Designing an antibody against a Paenibacillus WYL domain protein

The target is a WYL domain-containing protein from Paenibacillus, and the sequence used here may be just one domain of it. The binding site is made mostly of beta strands and their connecting loops, with a mix of charged, polar and aromatic side chains.

The target sequence: MPRKYIGRQVEIVYLDRHGKVTQRNIEIHQIRNGNIYSTCLFTGGPRTFNEENVLAYRPVRTATRTA

The starting antibody Fv, heavy and light chains: VH: QVQLQESGPGLVKPSETLSLTCTVSGGSINTRNYLWGWIRQPPGKGLEWIGSIYYDGIAFYNPSLKSRVTISVDTSKNQFSLKMNSMTAADTAVYYCARMPVATEENLDDDSASSFDYWGQGTLVTVSS VL: QSALTQPPSVSGAPGQRVAISCTGSSAVLRDGGLVHWYQQLPRTAPKLLIYGNNKRASGVPDRFSGSQSGTSASLVITGLQPEDEADYFCQSTDISLKAPVFGTGTKVTVL

The two are predicted to dock like this:
């Protein structure tokens, strides 16, 4: 996961600990110690992902500020 | 079993800095599973979120307060703290610390995420003019 | 900033039903979003009552229920009891700010 996506809205494809693959739309707040700290753009709830289990990623839309 | 308790002075002079500490017991603050928050309530009024912090220092602030608020965490003492500069009479309120669940690998669809599930008793802070 | 708006007060006799609305913009209330409710008894801290729109926190009687649709959420108390006299707050996340937002609060009076 590129660090330039910190502060950006990103669509990820994620493999969870149960082997399930899901698509998540998130805003990334920080990436630290293999953790992606984020807000779920659907529920508004905070979510933390393991960076190593992100299978794919792309921007959802352009952020209003550059990082 | 998790309990939160605010501590700090109940009286602050105008223009000075408020400093509060929340002590967590019955559970560890040293986890990515929770955000640790400060919320205030002026007497007879509603609730205002001040800010929240992860165990490793990543913090988030109410934009209206961000310029004068700092939240910090000390995992060795199982505590997190609030500093608010430039206090005025409008800042007179009960200050609460509270815990917010974060959805993690155990359940990424946890609907308790973003709630405040445990609160301290609150501490009244009066700013005398 | 979008707020979550609640009626300032509602009242009912013991045994009756009261409903508390919580409304706002799509930034704070929308289908798929999460709404939580808090009960604040006099001179006490708020206590989580309903989370995830419609789930009761531990120890909350089943006469409390929550719902959410569109830009509106509701807390319903059936079989109103004297101990339900309290302030009630909804809470969500403003998705544009990524920040918790509390409702304006509703005082429930038991007649």
């Amino acid at each position: 996961m590129p660090r330039k996506y910190i502060g950006r809205q990103v669509e990820i494809v994620y493999l969870d600990r149960h082997g399930k693959v899901t698509q998540r739309n998130i805003e990334i707040h920080q990436i630290r110690n293999g953790n992606i700290y984020s807000t779920c753009l659907f529920t508004g709830g905070p979510r933390t992902f393991n960076e190593e289990n992100v299978l794919a990623y792309r921007p959802v839309r352009t952020a209003t500020r550059t990082a | 079993q998790v309990q939160l308790q605010e501590s700090g002075p109940g009286l602050v002079k105008p223009s000075e800095t408020l400093s509060l500490t929340c002590t967590v017991s019955g559970g560890s603050i040293n986890t990515r599973n929770y955000l640790w928050g400060w919320i205030r309530q002026p007497p007879g009024k509603g609730l205002e979120w001040i800010g929240s912090i992860y165990y490793d220092g990543i913090a988030f602030y109410n934009p209206s307060l961000k310029s004068r608020v700092t939240i910090s965490v000390d995992t060795s003492k199982n505590q997190f703290s609030l500093k608010m500069n430039s206090m005025t009479a409008a800042d007179t309120a009960v200050y609460y610390c509270a815990r917010m669940p974060v959805a993690t690998e155990e359940n990424l669809d946890d609907d308790s995420a973003s709630s405040f599930d445990y609160w301290g008793q609150g501490t009244l802070v009066t700013v005398s003019s | 900033q979008s707020a979550l708006t609640q009626p300032p007060s509602v009242s009912g006799a013991p045994g009756q039903r009261v409903a508390i609305s919580c409304t706002g913009s799509s930034a704070v209330l929308r289908d798929g979003g999460l709404v939580h409710w808090y009960q604040q008894l006099p001179r006490t801290a708020p206590k989580l009552l309903i989370y995830g729109n419609n789930k009761r926190a531990s120890g909350v009687p089943d006469r409390f229920s929550g719902s959410q649709s569109g830009t509106s959420a509701s807390l319903v108390i059936t079989g109103l009891q004297p101990e339900d006299e309290a302030d009630y707050f909804c809470q969500s996340t403003d998705i544009s700010l990524k920040a918790p937002v509390f409702g304006t609060g509703t005082k429930v009076t038991v007649l």

Residues are numbered sequentially along each chain, without an antibody numbering scheme. The structures and binding effects are all a model's predictions, plausible guesses that have not been measured. Each round tests one swap against the reference, the best design so far, which at first is the starting antibody.

What happens with leucine in place of light Thr93, in CDR-L3? Result: the swap is computed to be highly unfavorable. Threonine rests against target Gly44 and hydrogen-bonds to its backbone, whereas the leucine variant cannot be placed on the target with confidence. Leucine is larger and has no hydroxyl, and either difference could be responsible.

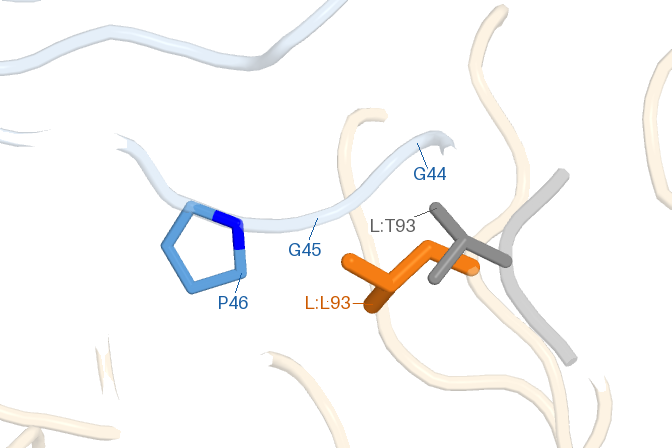
Leucine in place of light Thr93 near target Gly44, Gly45 and Pro46, with the old side chain gray, the new one orange and the target's residues blue. Throughout, dashed lines are the polar contacts of just the one model drawn; the discussion ignores those that don't recur across predictions.

How about leucine in place of heavy Ser114, in CDR-H3? Result: this design scores far below the reference. Serine only grazes target Gly44, Gly45 and Pro46, yet with leucine the model finds no reliable binding arrangement. There is probably too little room for a bulky side chain.

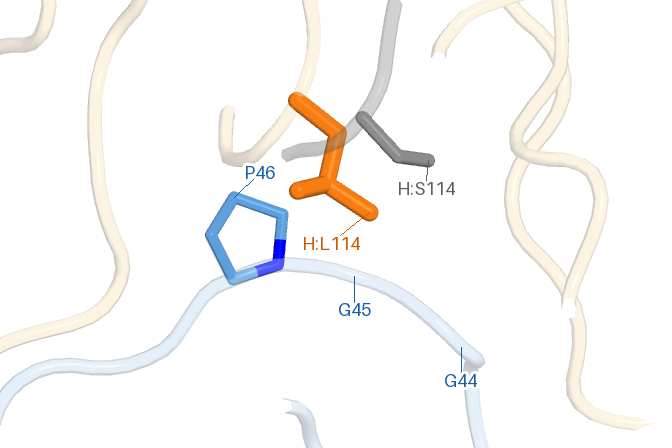
Leucine in place of heavy Ser114, beside target Gly44, Gly45 and Pro46.

What does leucine do in place of heavy Phe60, in CDR-H2? Result: it is predicted to stabilize the complex, and this design becomes the reference. Both side chains pack against target His29, so an aromatic ring seems unnecessary. Heavy Ala59 gains a backbone hydrogen bond to His29, and heavy Asp56 settles against target Tyr37 but loses its salt bridge to target Arg32. Heavy Arg32 also leaves target Thr48, and light Lys98 leaves His29. The smaller side chain may let the loop sit more comfortably.

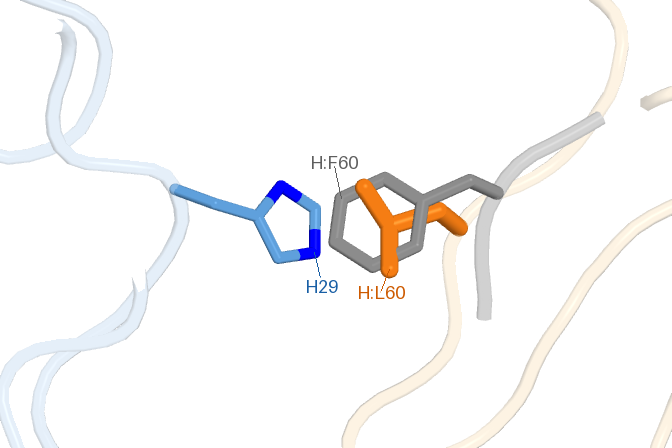
Leucine in place of heavy Phe60, next to target His29.

What about serine in place of light Asn54, in CDR-L2? Result: the design scores level with the reference, which stays as it is. Neither residue makes a lasting contact with the target, which likely explains the indifference.

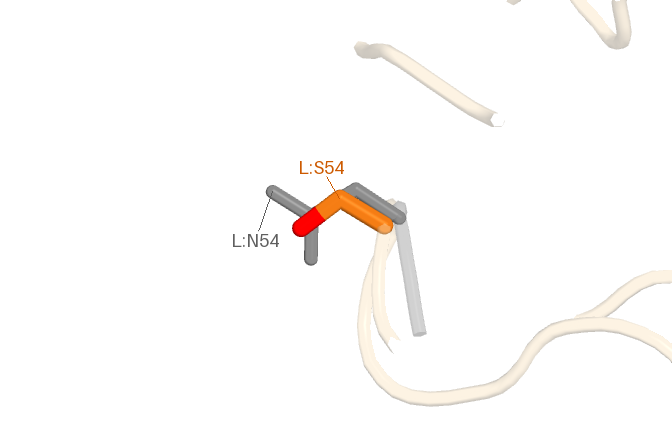
Serine in place of light Asn54, with no target residue close enough to draw.

How does aspartate fare in place of heavy Glu105, in CDR-H3? Result: the design is expected to be a stronger binder and takes over as the reference. Glutamate hydrogen-bonds to target Tyr14 and the backbone of Arg17, while simply resting against Asn50. Aspartate, one carbon shorter, hydrogen-bonds to both Tyr14 and Asn50 and stays against Arg17, now bonding to it through its own backbone.

Around it, heavy Asp110 gains salt bridges to target Arg24 and Arg47, and light Lys98 returns to target His29. Heavy Glu106 loses its salt bridge to Arg17, heavy Leu108 leaves Tyr14, and the new heavy Ala59 bond disappears. The shorter acid appears to suit this polar patch, though the shifts around it may share the credit.

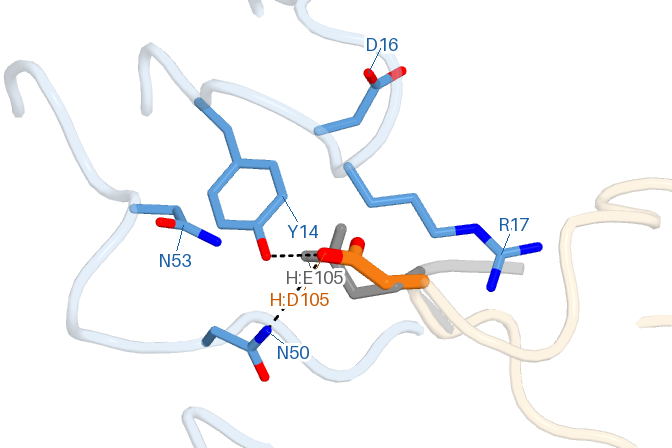
Aspartate in place of heavy Glu105, among target Tyr14, Arg17 and Asn50.

What follows from proline in place of light Leu34, in CDR-L1? Result: the swap is predicted to destabilize the complex severely. Leucine packs against target Thr43, and their backbones share a hydrogen bond. Proline keeps the packing but loses the bond, plausibly because it has no amide hydrogen and restricts the loop's shape. A few new contacts, including one from light Arg30 to the Thr43 backbone, do not compensate.

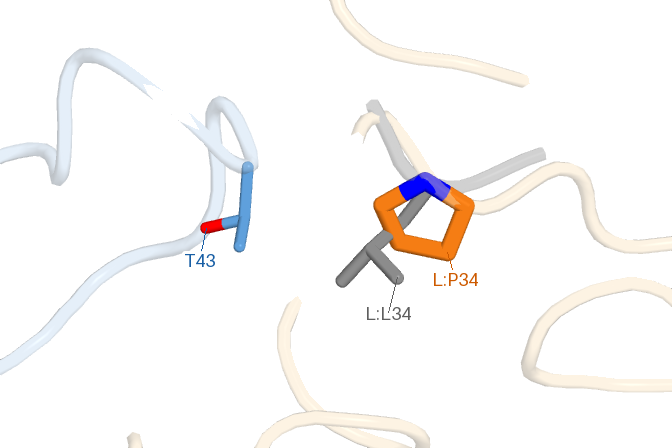
Proline in place of light Leu34, against target Thr43.

What is the effect of glycine in place of heavy Ala103, in CDR-H3? Result: the swap is computed to be about neutral and is not kept. Alanine's packing against target Arg47 is lost, but the backbone-to-backbone hydrogen bonds with target Pro46 and Thr48 survive. The main chain seems to matter more here than the methyl group.

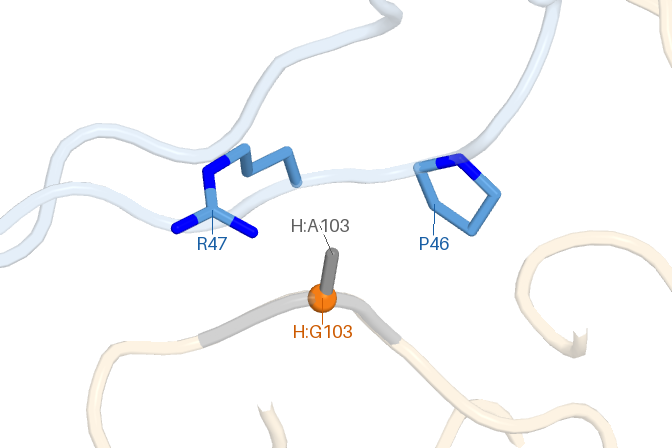
Glycine in place of heavy Ala103, near target Pro46 and Arg47.

And serine in place of heavy Ala103? Result: this variant is inferior by the score. Serine retains both the backbone bonds and the packing against target Arg47, so its own contacts do not explain the drop. Heavy Asp110, however, loses its salt bridge to Arg47, which may be the cost.

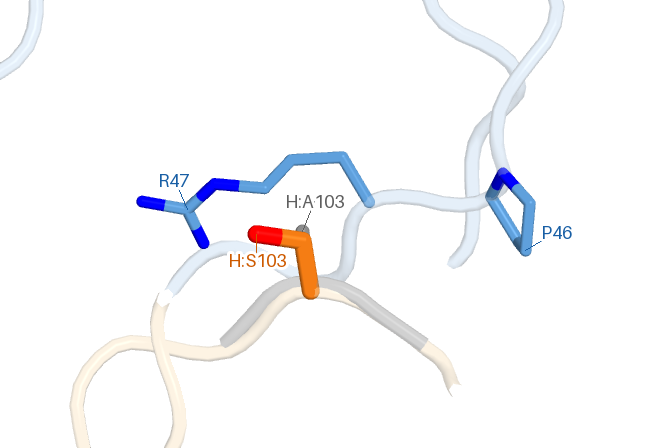
Serine in place of heavy Ala103, near target Pro46 and Arg47.

What comes of leucine in place of heavy Val102, also in CDR-H3? Result: the design is expected to be a much weaker binder. Valine packs against target Pro46 and Arg47. With leucine, the antibody docks differently, and this residue lands on target Val13, Val21 and Gln23. The original spot presumably fits a compact side chain too closely to accept a longer one.

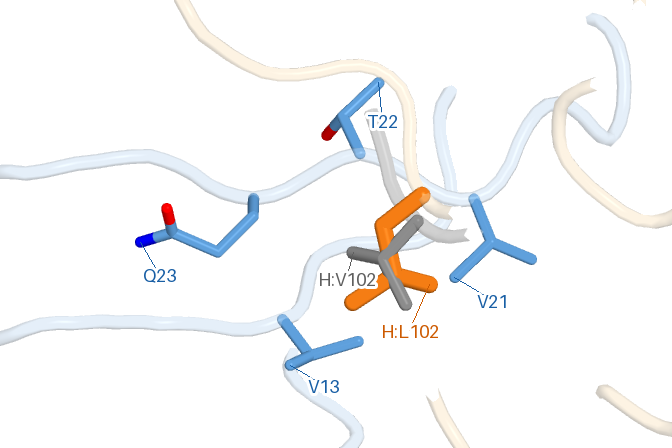
Leucine in place of heavy Val102, with the old binder laid onto the new pose near target Val13, Val21 and Gln23.

How does lysine do in place of light Arg30, in CDR-L1? Result: the swap is computed to be unfavorable. Arginine hydrogen-bonds to the backbone of target Phe42, and lysine reaches the backbones of both Leu41 and Phe42. Meanwhile, light Ile95 moves against target Gly44, light Thr93 loses its hydrogen bond to Gly44, and light Lys98 leaves target Thr39. Lysine's extra bond seems to come at the expense of CDR-L3's fit.

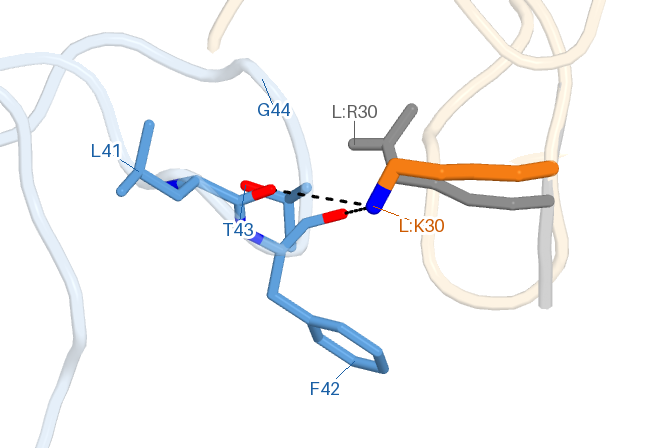
Lysine in place of light Arg30, beside target Leu41, Phe42, Thr43 and Gly44.

What happens with glycine in place of heavy Ser114? Result: the design is superior by the score and becomes the reference. Serine's faint contact with target Gly44, Gly45 and Pro46 shrinks to a brush with Pro46 alone. No new bond explains the gain, but glycine may relieve crowding or let CDR-H3 bend more easily.

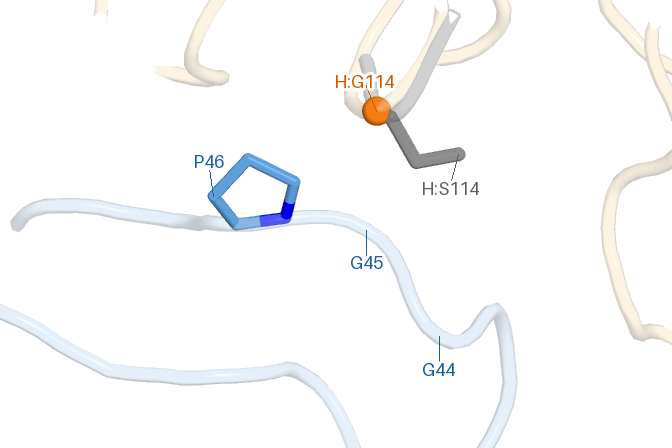
Glycine in place of heavy Ser114, beside target Gly44, Gly45 and Pro46.

And isoleucine in place of heavy Gly114? Result: the swap is computed to be strongly unfavorable. Where glycine just skims target Pro46, isoleucine leaves the model without a trustworthy complex. Taken with leucine and serine, this suggests that the position favors the smallest side chain available.

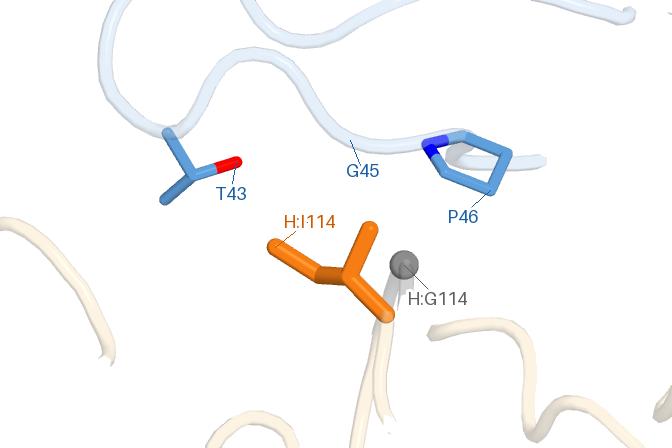
Isoleucine in place of heavy Gly114, near target Thr43, Gly45 and Pro46.

What about arginine in place of light Lys98, in CDR-L3? Result: the score is essentially unchanged, and lysine stays. Arginine preserves the packing and salt bridge with target Glu27 but gives up lysine's contacts with His29 and Thr39. The charge pairing is probably the main job here, and either base can do it.

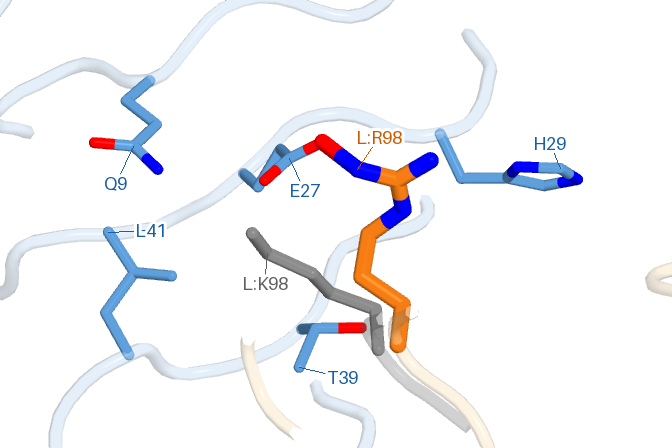
Arginine in place of light Lys98, near target Glu27, His29 and Thr39.

What does tryptophan do in place of heavy Arg32, in CDR-H1? Result: it is predicted to destabilize the complex. Arginine hydrogen-bonds to target Asn35 and Asn50, while tryptophan only packs against Asn35 and Thr48. Heavy Asp105 also loses its bond to Asn50, and heavy Asp56 no longer packs against target Arg32 and Tyr37. These asparagines appear to prefer a flexible hydrogen-bond donor to a broad ring.

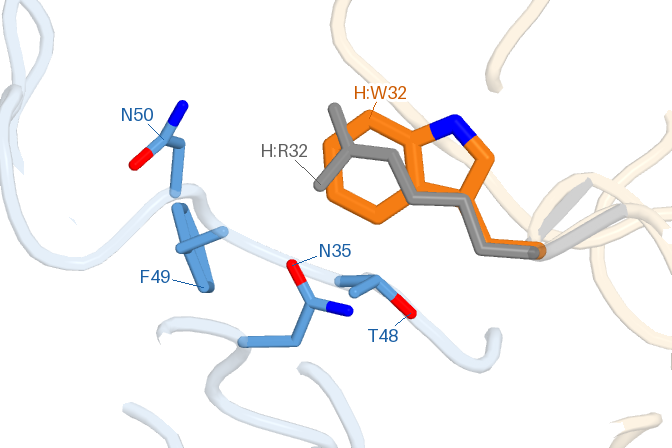
Tryptophan in place of heavy Arg32, near target Asn35, Thr48 and Asn50.

How does isoleucine fare in place of heavy Asp105? Result: the design scores below the reference. Isoleucine lies against target Arg17 and Asn50 but cannot reproduce aspartate's hydrogen bonds to Tyr14 and Asn50. Heavy Leu108 picks up contacts with target Tyr14, Arg47 and Phe49, while heavy Asp110 loses its salt bridge to Arg47. Added hydrophobic contact seems a poor trade for these polar bonds.

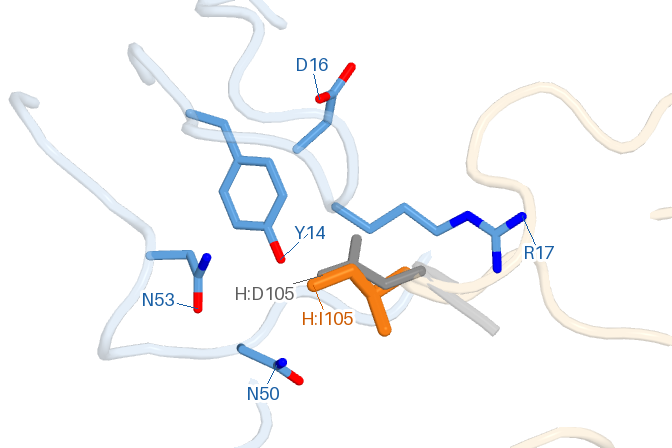
Isoleucine in place of heavy Asp105, among target Tyr14, Arg17 and Asn50.

What is the effect of glutamate in place of heavy Ala103? Result: the swap is predicted to leave stability about the same, so alanine remains. Glutamate keeps the backbone bonds to target Pro46 and Thr48 and the packing against Arg47. It adds a salt bridge to Arg47, but heavy Asp110 loses its own. One acid apparently substitutes for the other, which would explain why glutamate breaks even while serine does not.

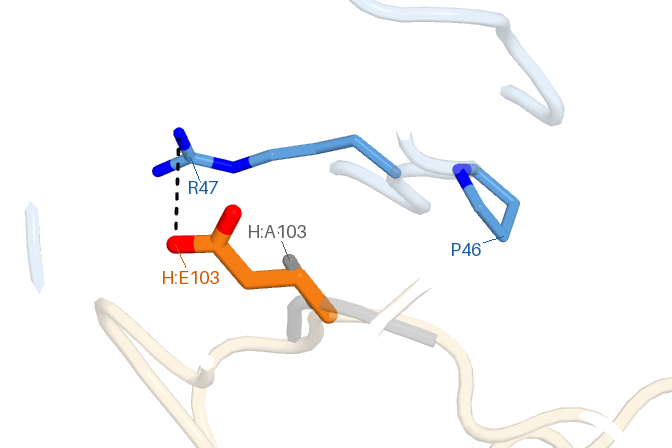
Glutamate in place of heavy Ala103, near target Pro46 and Arg47.

The best design carries three heavy chain swaps: leucine in place of Phe60, aspartate in place of Glu105 and glycine in place of Ser114. It is expected to be a much stronger binder than the starting antibody, and its interface is modelled with confidence.

Its sequence: VH: QVQLQESGPGLVKPSETLSLTCTVSGGSINTRNYLWGWIRQPPGKGLEWIGSIYYDGIALYNPSLKSRVTISVDTSKNQFSLKMNSMTAADTAVYYCARMPVATDENLDDDSAGSFDYWGQGTLVTVSS VL: QSALTQPPSVSGAPGQRVAISCTGSSAVLRDGGLVHWYQQLPRTAPKLLIYGNNKRASGVPDRFSGSQSGTSASLVITGLQPEDEADYFCQSTDISLKAPVFGTGTKVTVL

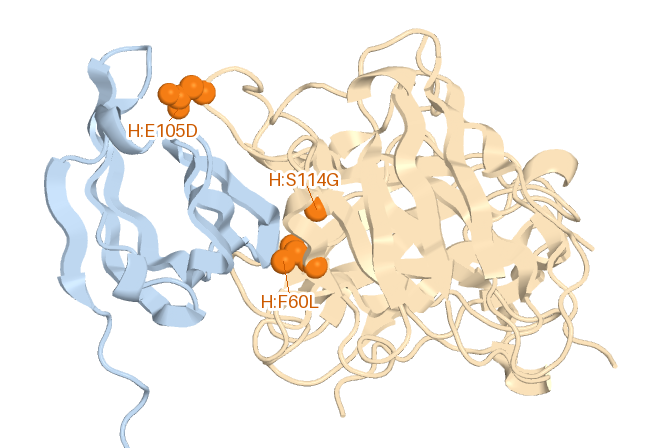
The whole final complex, with the target pale blue, the binder pale orange and the side chains that differ from the start as orange spheres.

So what does this target want? The predictions favor a close fit along its stretch from Phe42 to Thr48, much of it through hydrogen bonds to the target's backbone. Those come from the main chains of heavy Ala103 and light Leu34 and the side chains of light Arg30 and Thr93. Compact residues are preferred alongside, with valine at heavy 102 and glycine at heavy 114.

Around that stretch, the predictions favor matched polar partners: aspartate at heavy 105 for target Tyr14 and Asn50, arginine at heavy 32 for target Asn35 and Asn50, an acid within reach of target Arg47, and lysine or arginine at light 98 for target Glu27. Leucine at heavy 60 suits target His29, while heavy Tyr54, Asp56 and Ile58, never swapped here, cover target Tyr37.

They disfavor extra bulk at heavy 102, heavy 114 and light 93, proline at light 34, and hydrophobic replacements for the hydrogen-bonding side chains at heavy 32 and 105. Even mild swaps, such as lysine at light 30 or serine at heavy 103, are best avoided when they cost a neighbor its bond.